# Mutating a minibinder against an Actinomyces UPF0102 protein

The surface this binder covers on UPF0102 protein NCTC11923_02279, from Actinomyces, is made of strands, a neighboring helix and nearby loops, with hydrophobic side chains scattered among charged ones. The binder has 75 residues and two helices. All structures here are computed, and every statement about binding is a prediction from a modeled interface, not a measurement.

Target sequence: MEACSPRNSGDRAHEKDRDKDAVGRRGEDLAAAYLGDIGWHVLERNWRPGQGLRGELDIVALEARDTGPGTLVIVEVKTRSSLRLGPPSAGIDARKLARLRALAGAWTTTREVRHGGLRIDVISILLRSGAPALLRHHRGVGL

Starting binder: NLKKLKKKEAKLEKKLDKLFDEAMSVVDEAEANGDEDDDDEAEKKVEKIGAEHDKTYKELEKVRKLIEEEEKKLQ

Predicted structure:
């Protein structure tokens, strides 16, 4: 569905990667919609630093508070599909958590958003055939 | 009344979490086995768990609406 690529005939080797990307993109869209539904403000999606760090932040959001600045939350999205069984996604281990913290630090130095703290959350999504996805929001992973 | 509603909200949220974990456990077990007959059975189990999840979510939406209404009365 990516119309911007000029690779017409040589892309069959990449169909598996596109299927995984589509599942992941669907999960990220659902997670962002969920965060909006619970009153959070999504500030960034799929953010990559411009300076040497590798990796990506799936979602950066602000959890609103009644008083004071909100909590800045890095949301990692893990998506599975009941239609395409594959190896389970790895959970967030210490190496991934350290990378997310480094990326969050870089994000905060390039954005001037007032906040009262930083947290990492995980949203796990199971896509279903012909039915709404299942979603679980794990707050405060590794903090 | 608001306290009761918030307790019910928490119970429903925990139930949704448990239903998610059950569905994911079914998917994980089917992946470990690798049999295509197990894939069909896993999908039926996920569908059944999902139906209870959807029913529970509708109830949670009603409770959240009632909480919102009660909070407006207190403002």
């Amino acid at each position: 569905m990516e119309a911007c690529s000029p690779r017409n005939s040589g892309d069959r080797a990449h169909e598996k990667d596109r299927d995984k990307d589509a599942v992941g993109r669907r999960g990220e869209d659902l997670a962002a919609a969920y965060l909006g539904d619970i009153g959070w403000h999504v500030l960034e999606r799929n953010w990559r630093p411009g300076q040497g760090l590798r990796g990506e932040l799936d979602i950066v959001a602000l959890e609103a508070r009644d008083t004071g600045p909100g909590t800045l939350v890095i949301v990692e999205v893990k998506t599975r599909s009941s239609l395409r069984l594959g190896p389970p996604s790895a959970g967030i281990d210490a190496r991934k958590l350290a990378r997310l913290r480094a990326l969050a630090g870089a994000w905060t130095t390039t954005r001037e958003v007032r906040h009262g703290g930083l947290r990492i959350d995980v949203i796990s999504i199971l896509l279903r055939s012909g039915a709404p996805a299942l979603l679980r929001h794990h707050r405060g992973v590794g903090l | 009344n608001l306290k009761k509603l918030k307790k019910k909200e928490a119970k429903l949220e925990k139930k949704l979490d448990k239903l998610f974990d059950e569905a994911m456990s079914v998917v994980d077990e089917a992946e470990a086995n690798g049999d295509e007959d197990d894939d069909d059975e896993a999908e039926k189990k996920v569908e059944k768990i999902g139906a209870e999840h959807d029913k529970t979510y509708k109830e949670l939406e009603k409770v959240r609406k009632l909480i919102e209404e009660e909070e407006k009365k207190l403002q």

Each mutant is made from the current lead, initially the starting binder, and compared with it. Mutations are always in the binder.

## 1. D28P+D54M

D28 in helix 1 forms a salt bridge with target R80, and D54 in helix 2 forms one with target R128. What happens when they become proline and methionine?

Computed binding goes down sharply, and the binder cannot be placed reliably. Neither new residue can form a salt bridge, and proline may also distort helix 1.

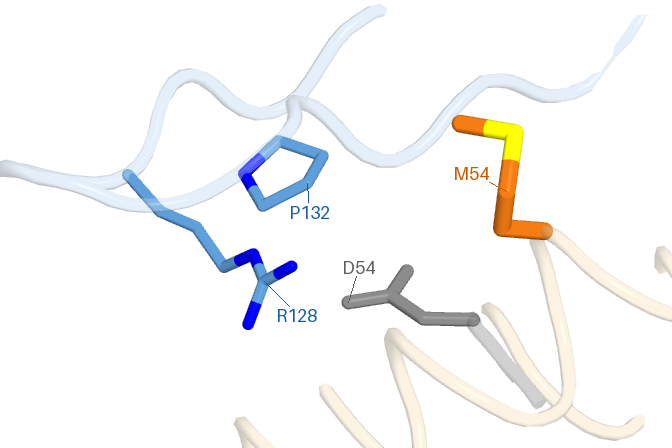
D54M near target R128 and P132, with the old side chain gray, the new one orange and target residues blue. The close-ups each come from a single predicted structure, whose polar contacts are dashed; the text goes by what most predictions agree on, which may be fewer bonds.

## 2. D28R+E31D

D28 pairs with target R80, while E31 rests against target G86. How do a charge reversal and a shorter acid fare?

Predicted binding is weaker. Binder D31 takes over the bridge to target R80, and R28 only grazes target S89. The relocated bridge may not make up for putting a positive charge near an arginine.

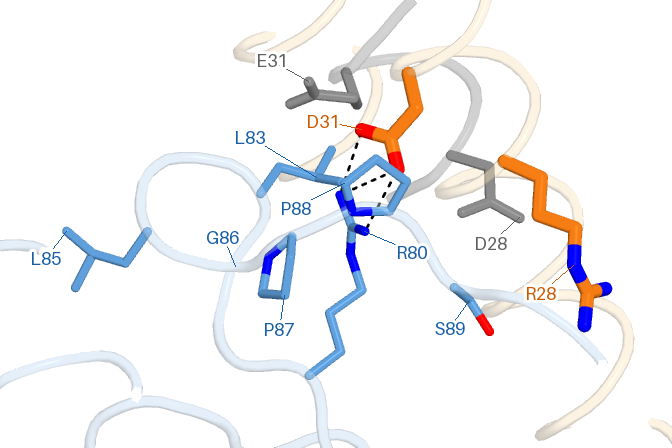
D28R and E31D near target R80, G86 and S89.

## 3. V27L+R64M

V27 in helix 1 lies against target L85 and L126, while R64 in helix 2 has no lasting partner. What do leucine and methionine do here?

Computed binding goes up greatly, and this mutant becomes the current lead. L27 contacts target L126, and M64 settles against target I38. Elsewhere, binder K6 and E13 gain salt bridges to target D66 and R139, respectively, and binder D17 hydrogen-bonds to the backbone of target H137. Better hydrophobic fit may seat the whole binder, though neither mutation is tested alone.

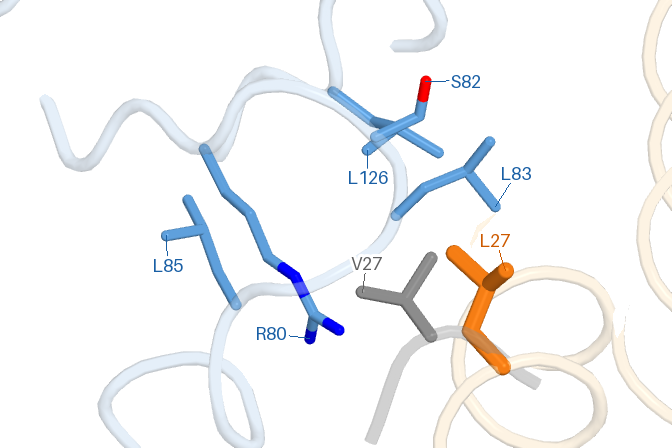
V27L near target L83, L85 and L126.

## 4. E43Q+E71K

In helix 2, E43 leans on target L83, and E71 makes no steady contact. Does neutralizing one acid and reversing the other matter?

Predicted binding is essentially unchanged, so the mutant is set aside. Q43 lets go of target L83, K71 brushes target D66, and binder E31 gains contact with target L85. These small changes may cancel.

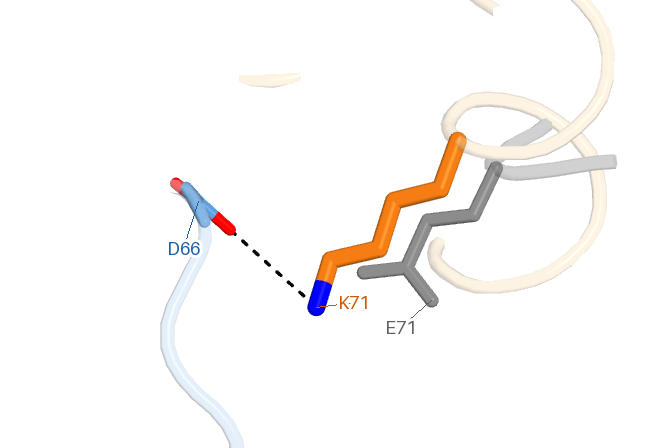
E71K near target D66.

## 5. E9H+D54S

In the current lead, E9 in helix 1 only skims target I38, and D54 only skims target P132. What follows from changing them to histidine and serine?

The mutant outperforms the current lead in silico and replaces it. H9 packs against target I38, while S54 still just reaches target P132. A ring may suit isoleucine better than a carboxylate does, but either mutation could be responsible.

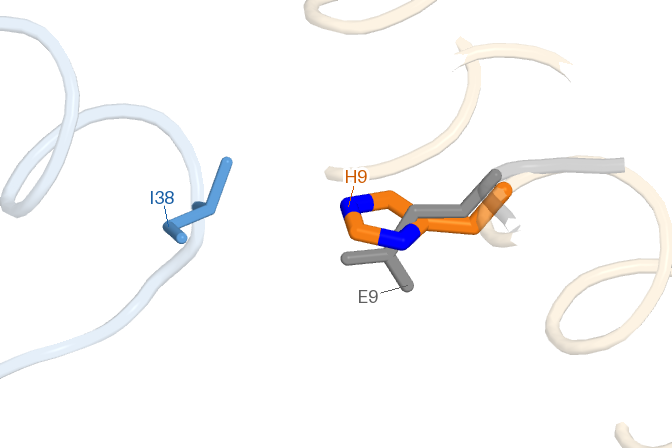
E9H beside target I38.

## 6. F20V+M64D

F20 in helix 1 sits among target S124, I125, L126, L134, L135 and R136, and M64 covers target I38. How do valine and aspartate compare?

Predicted binding is much weaker. V20 reaches only target L134, L135 and R136, and D64 has no steady partner. The binder shifts: its M24 meets target S124, but its K6 and E13 bridges and H9 packing disappear. Lost hydrophobic bulk at either site could unseat it.

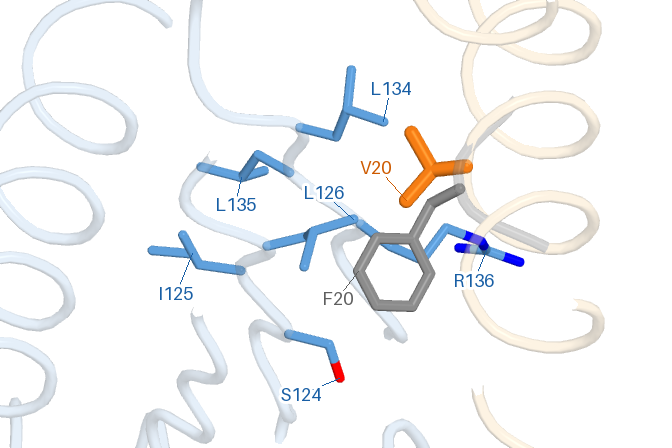
F20V among target S124, I125, L126, L134, L135 and R136.

## 7. E61K+E71K

E61 in helix 2 lies close to another acid, target D37, and E71 has no steady partner. What happens when both become lysine?

Predicted binding is stronger, and both mutations join the current lead. K61 rests against target D37 and K71 grazes target D66, though binder H9 loses its packing with target I38. Relief of repulsion at position 61 is the likelier cause, since mutant 4 also carried E71K and showed no net change.

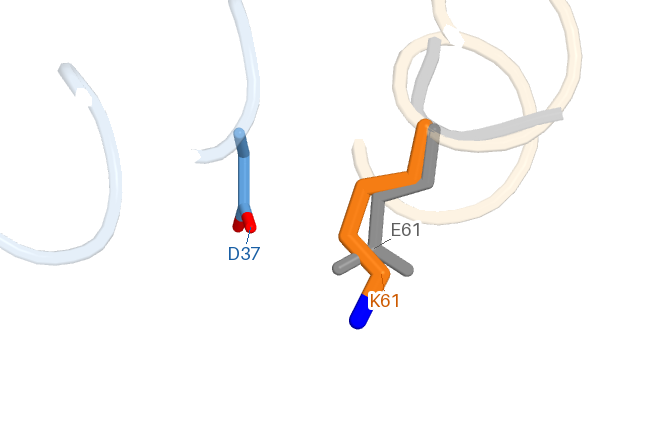
E61K beside target D37.

## 8. H53Y+Y57F

In helix 2, H53 lies against target L134 and L135 and hydrogen-bonds to the latter's backbone. Y57 contacts target Y34 and hydrogen-bonds to target D37. What comes of exchanging these rings?

Computed binding goes down. Y53 keeps the backbone bond but packs only against target L134, and F57 loses steady contact. Binder E31 gains a bridge to target R80, but binder E13 and D17 lose hydrogen bonds and F20 leaves target L126. The missing hydroxyl at 57 and added bulk at 53 may both contribute.

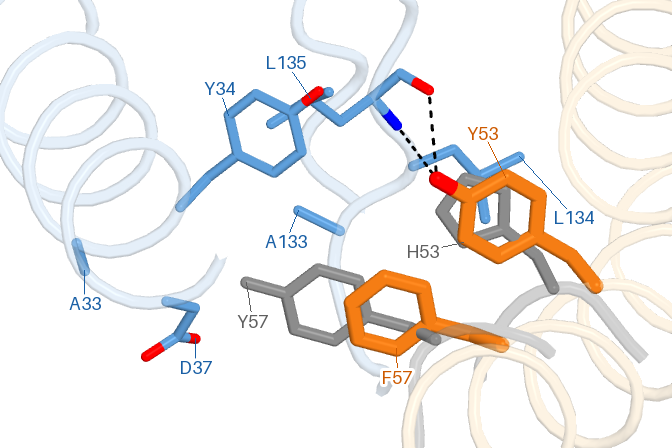
H53Y and Y57F near target Y34, D37, L134 and L135.

## 9. H53M+M64Y

H53 bonds to the backbone of target L135, and M64 rests on target I38. How do methionine at 53 and tyrosine at 64 fare?

The mutant underperforms by a wide margin in silico, with no dependable bound arrangement. Methionine cannot reproduce histidine's hydrogen bond, and tyrosine may fit poorly against the target helix, but there are no contacts to confirm either idea.

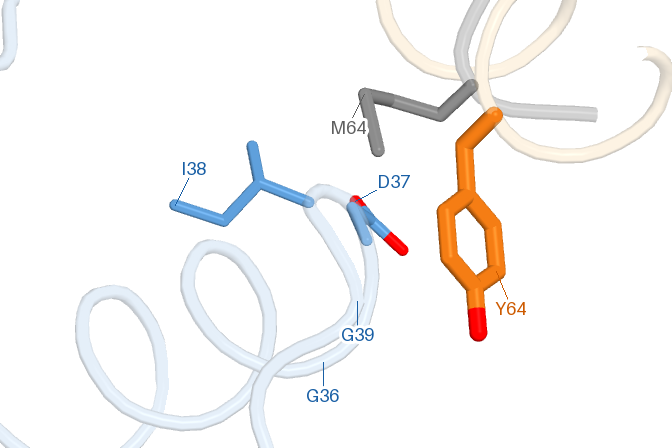
M64Y near target D37, I38 and G39.

## 10. F20I+E31Q

F20 spans the target strands carrying L126 and L134, while E31 now touches target L85. What is the effect of a branched hydrophobic residue at 20 and an amide at 31?

The pair is predicted to weaken binding greatly, and the binder's position becomes uncertain. Together with mutant 6, this suggests that branched side chains cannot replace the broad ring, although both mutants carry a second mutation.

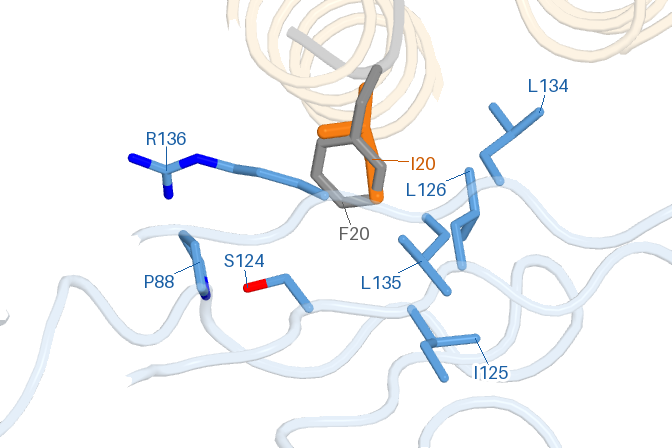
F20I near target S124, L126, L134 and R136.

## 11. H53W+Y57M

H53 engages target L134 and L135, and Y57 engages target Y34 and D37. What do tryptophan and methionine bring?

Predicted binding is weaker. W53 preserves histidine's contacts, and M57 touches target Y34 without bonding to D37. Binder K61 bridges to that aspartate and K71 packs against target D66, but binder E13 and D17 lose hydrogen bonds. The lost bonds may outweigh the gains.

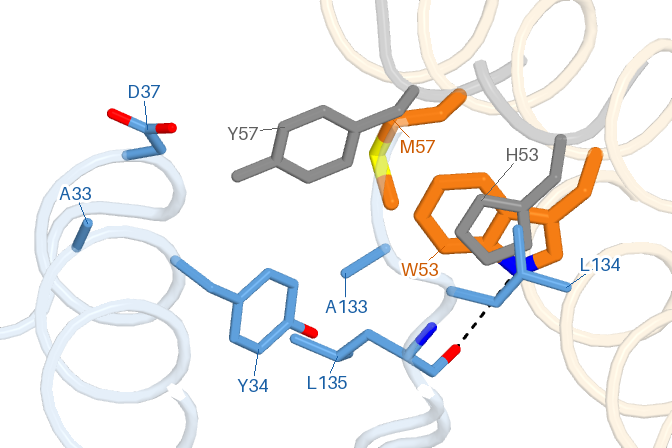
H53W and Y57M near target Y34, D37, L134 and L135.

## 12. M24F+V46W

M24 in helix 1 scarcely reaches target L126, and V46 in helix 2 scarcely reaches target R128. What happens with large aromatics in their place?

Computed binding goes down steeply. Yet F24 contacts target L83, G86, P87, P88 and L126, and W46 contacts target L83 and R128. Binder L27 trades target L126 for L83. The contacts do not explain the drop, though crowding is possible.

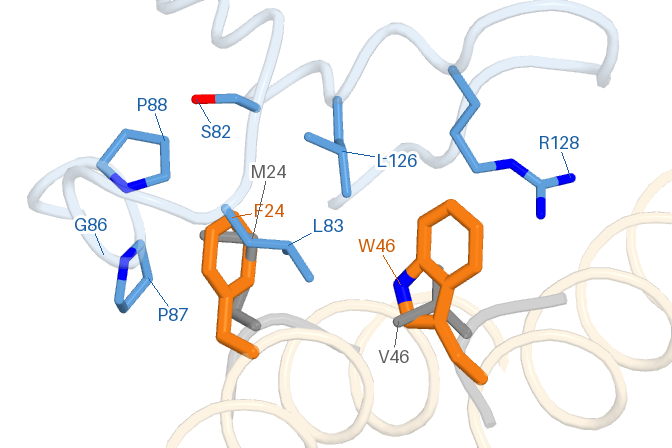
M24F and V46W near target L83, P87, P88, L126 and R128.

## 13. L16Y+F20D

L16 lightly touches target L135, one helical turn from where F20 meets the target strands. How does a ring at 16 with an acid at 20 compare?

Predicted binding is far weaker, and no trustworthy complex emerges. Burying a charge among leucines is probably costly, and tyrosine at 16 does not rescue the mutant.

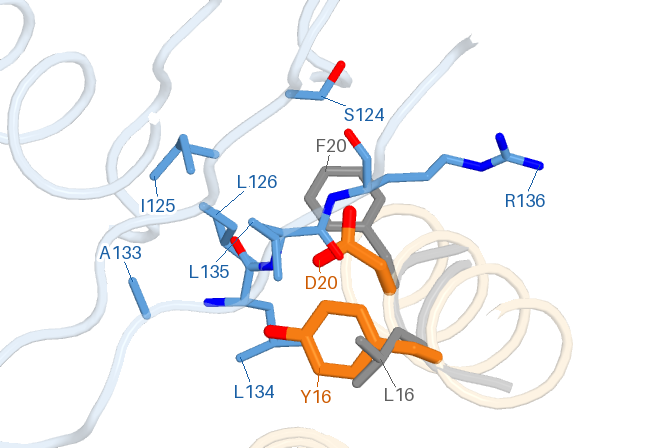
F20D and L16Y, laid onto the earlier design's pose, near target L126, L134, L135 and R136.

## 14. K6T+E13Y

In helix 1, K6 pairs with target D66, while E13 pairs with target R139 and hydrogen-bonds to target Y34. What happens when both become neutral?

The mutant underperforms in silico. Y13 packs against target H137 and R139 and hydrogen-bonds to both, but T6 has no steady partner, and binder D17 loses its bridge to target R136. The new contacts seem not to repay the lost salt bridges.

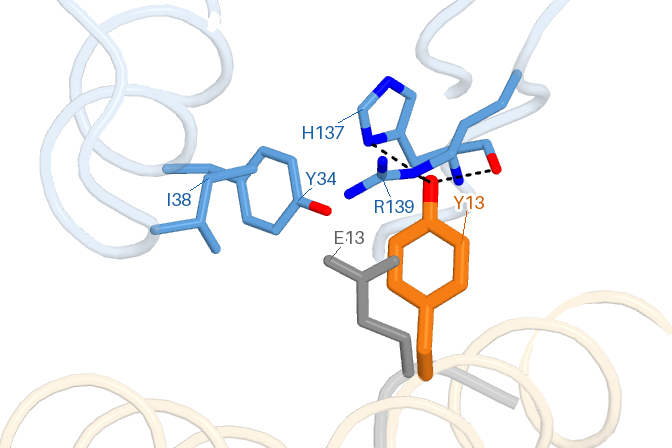
E13Y near target Y34, H137 and R139.

## 15. E13W+D28T

E13 links target Y34 and R139, whereas D28 no longer has a steady contact. How do tryptophan and threonine fare?

Computed binding goes down. W13 rests on target Y34 without glutamate's polar links, and T28 remains free. Binder K6 loses its bridge and D17 its backbone bond. Position 13 is the likelier cause, given where the contacts change.

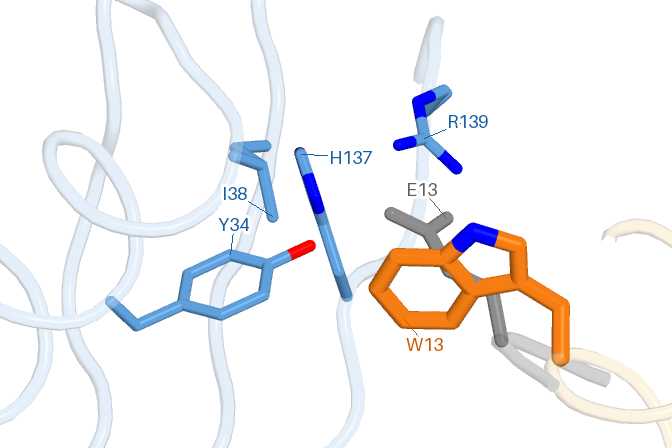
E13W near target Y34, H137 and R139.

## 16. K6L+H53Y

K6 bridges to target D66, and H53 lies along target L134 and L135. What follows from leucine at 6 and tyrosine at 53?

The pair is predicted to weaken binding. L6 loses the bridge, while Y53 retains histidine's contacts and binder K61 gains a bridge to target D37. As in mutant 8, binder E13 and D17 lose hydrogen bonds and F20 leaves target L126, suggesting that a larger ring at 53 nudges helix 1.

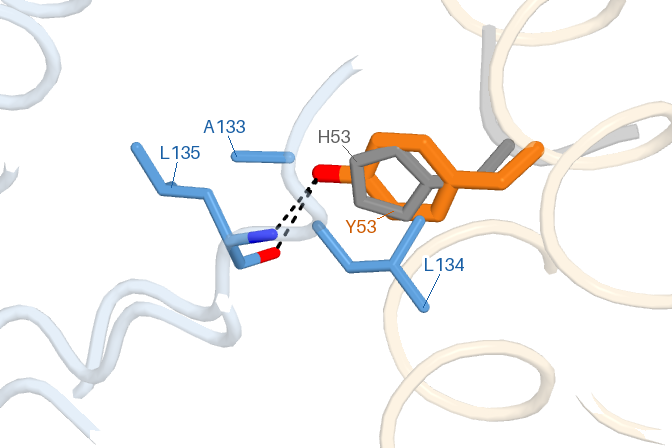
H53Y beside target A133, L134 and L135.

## 17. E13A+L60Y

E13 bonds to target Y34 and R139, and L60 in helix 2 brushes target Y34 and I38. What happens when the first shrinks and the second grows?

Predicted binding is weaker. Y60 packs against target I38 and binder E31 gains a bridge to target R80, but A13 makes no steady contact and binder D17 loses its backbone bond. As in mutants 14 and 15, glutamate's polar links appear hard to replace.

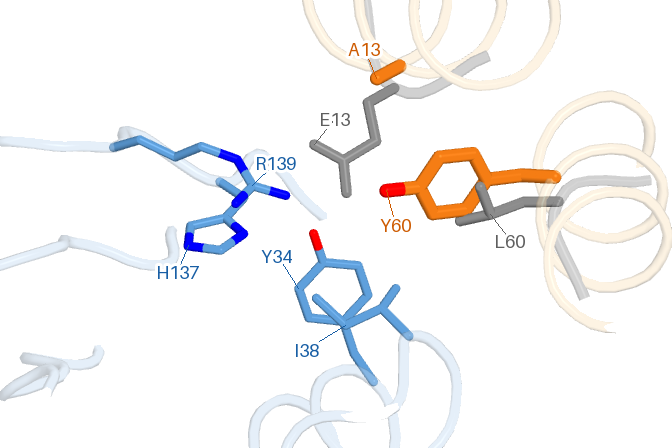
E13A and L60Y near target Y34, I38, H137 and R139.

## 18. D28I+K61N

D28 has no lasting partner, and K61 rests against target D37. What do isoleucine and asparagine change?

Computed binding stays about level, and the current lead stands. I28 grazes target L85, and N61 grazes target D37. This suggests that position 61 benefits more from losing its acid than from gaining a positive charge.

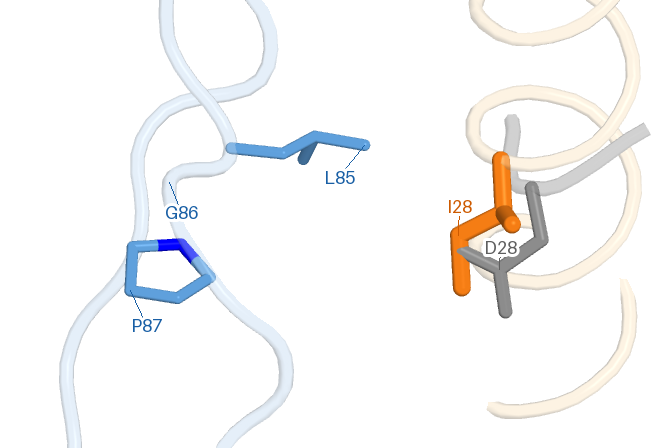
D28I near target L85, G86 and P87.

## What this target wants from a binder

The best design carries E9H+V27L+D54S+E61K+R64M+E71K, from mutants 3, 5 and 7. Its predicted binding is far stronger than the starting binder's, and its interface is modeled with confidence.

Final sequence: NLKKLKKKHAKLEKKLDKLFDEAMSVLDEAEANGDEDDDDEAEKKVEKIGAEHSKTYKELKKVMKLIEEEKKKLQ

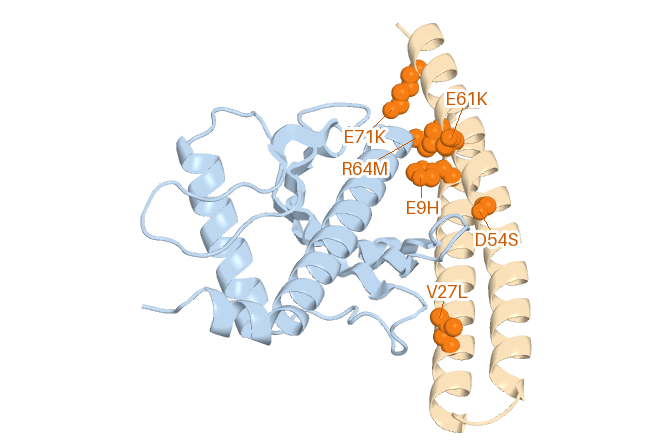
The final complex, with the target pale blue, the binder pale orange and side chains that differ from the start as orange spheres.

Because mutations come in pairs, preferences at single positions are inferences. The predictions favor phenylalanine at binder position 20, lying across the target strands, with flanking hydrophobic contacts from L27 on target L85 and L126 and from M64 on target I38.

Along helix 1 they favor complementary charges: K6 for target D66, E13 for target R139 (with a hydrogen bond to Y34), and D17 and D21 for target R136. On helix 2 they favor histidine at 53 for the backbone of target L135, tyrosine at 57 for target Y34 and D37, and a positive or neutral polar residue at 61.

They disfavor an acid facing target D37, smaller or charged residues at 20, bulkier rings at 53, paired large aromatics at 24 and 46, and trading the salt bridges at 6 and 13 for extra packing.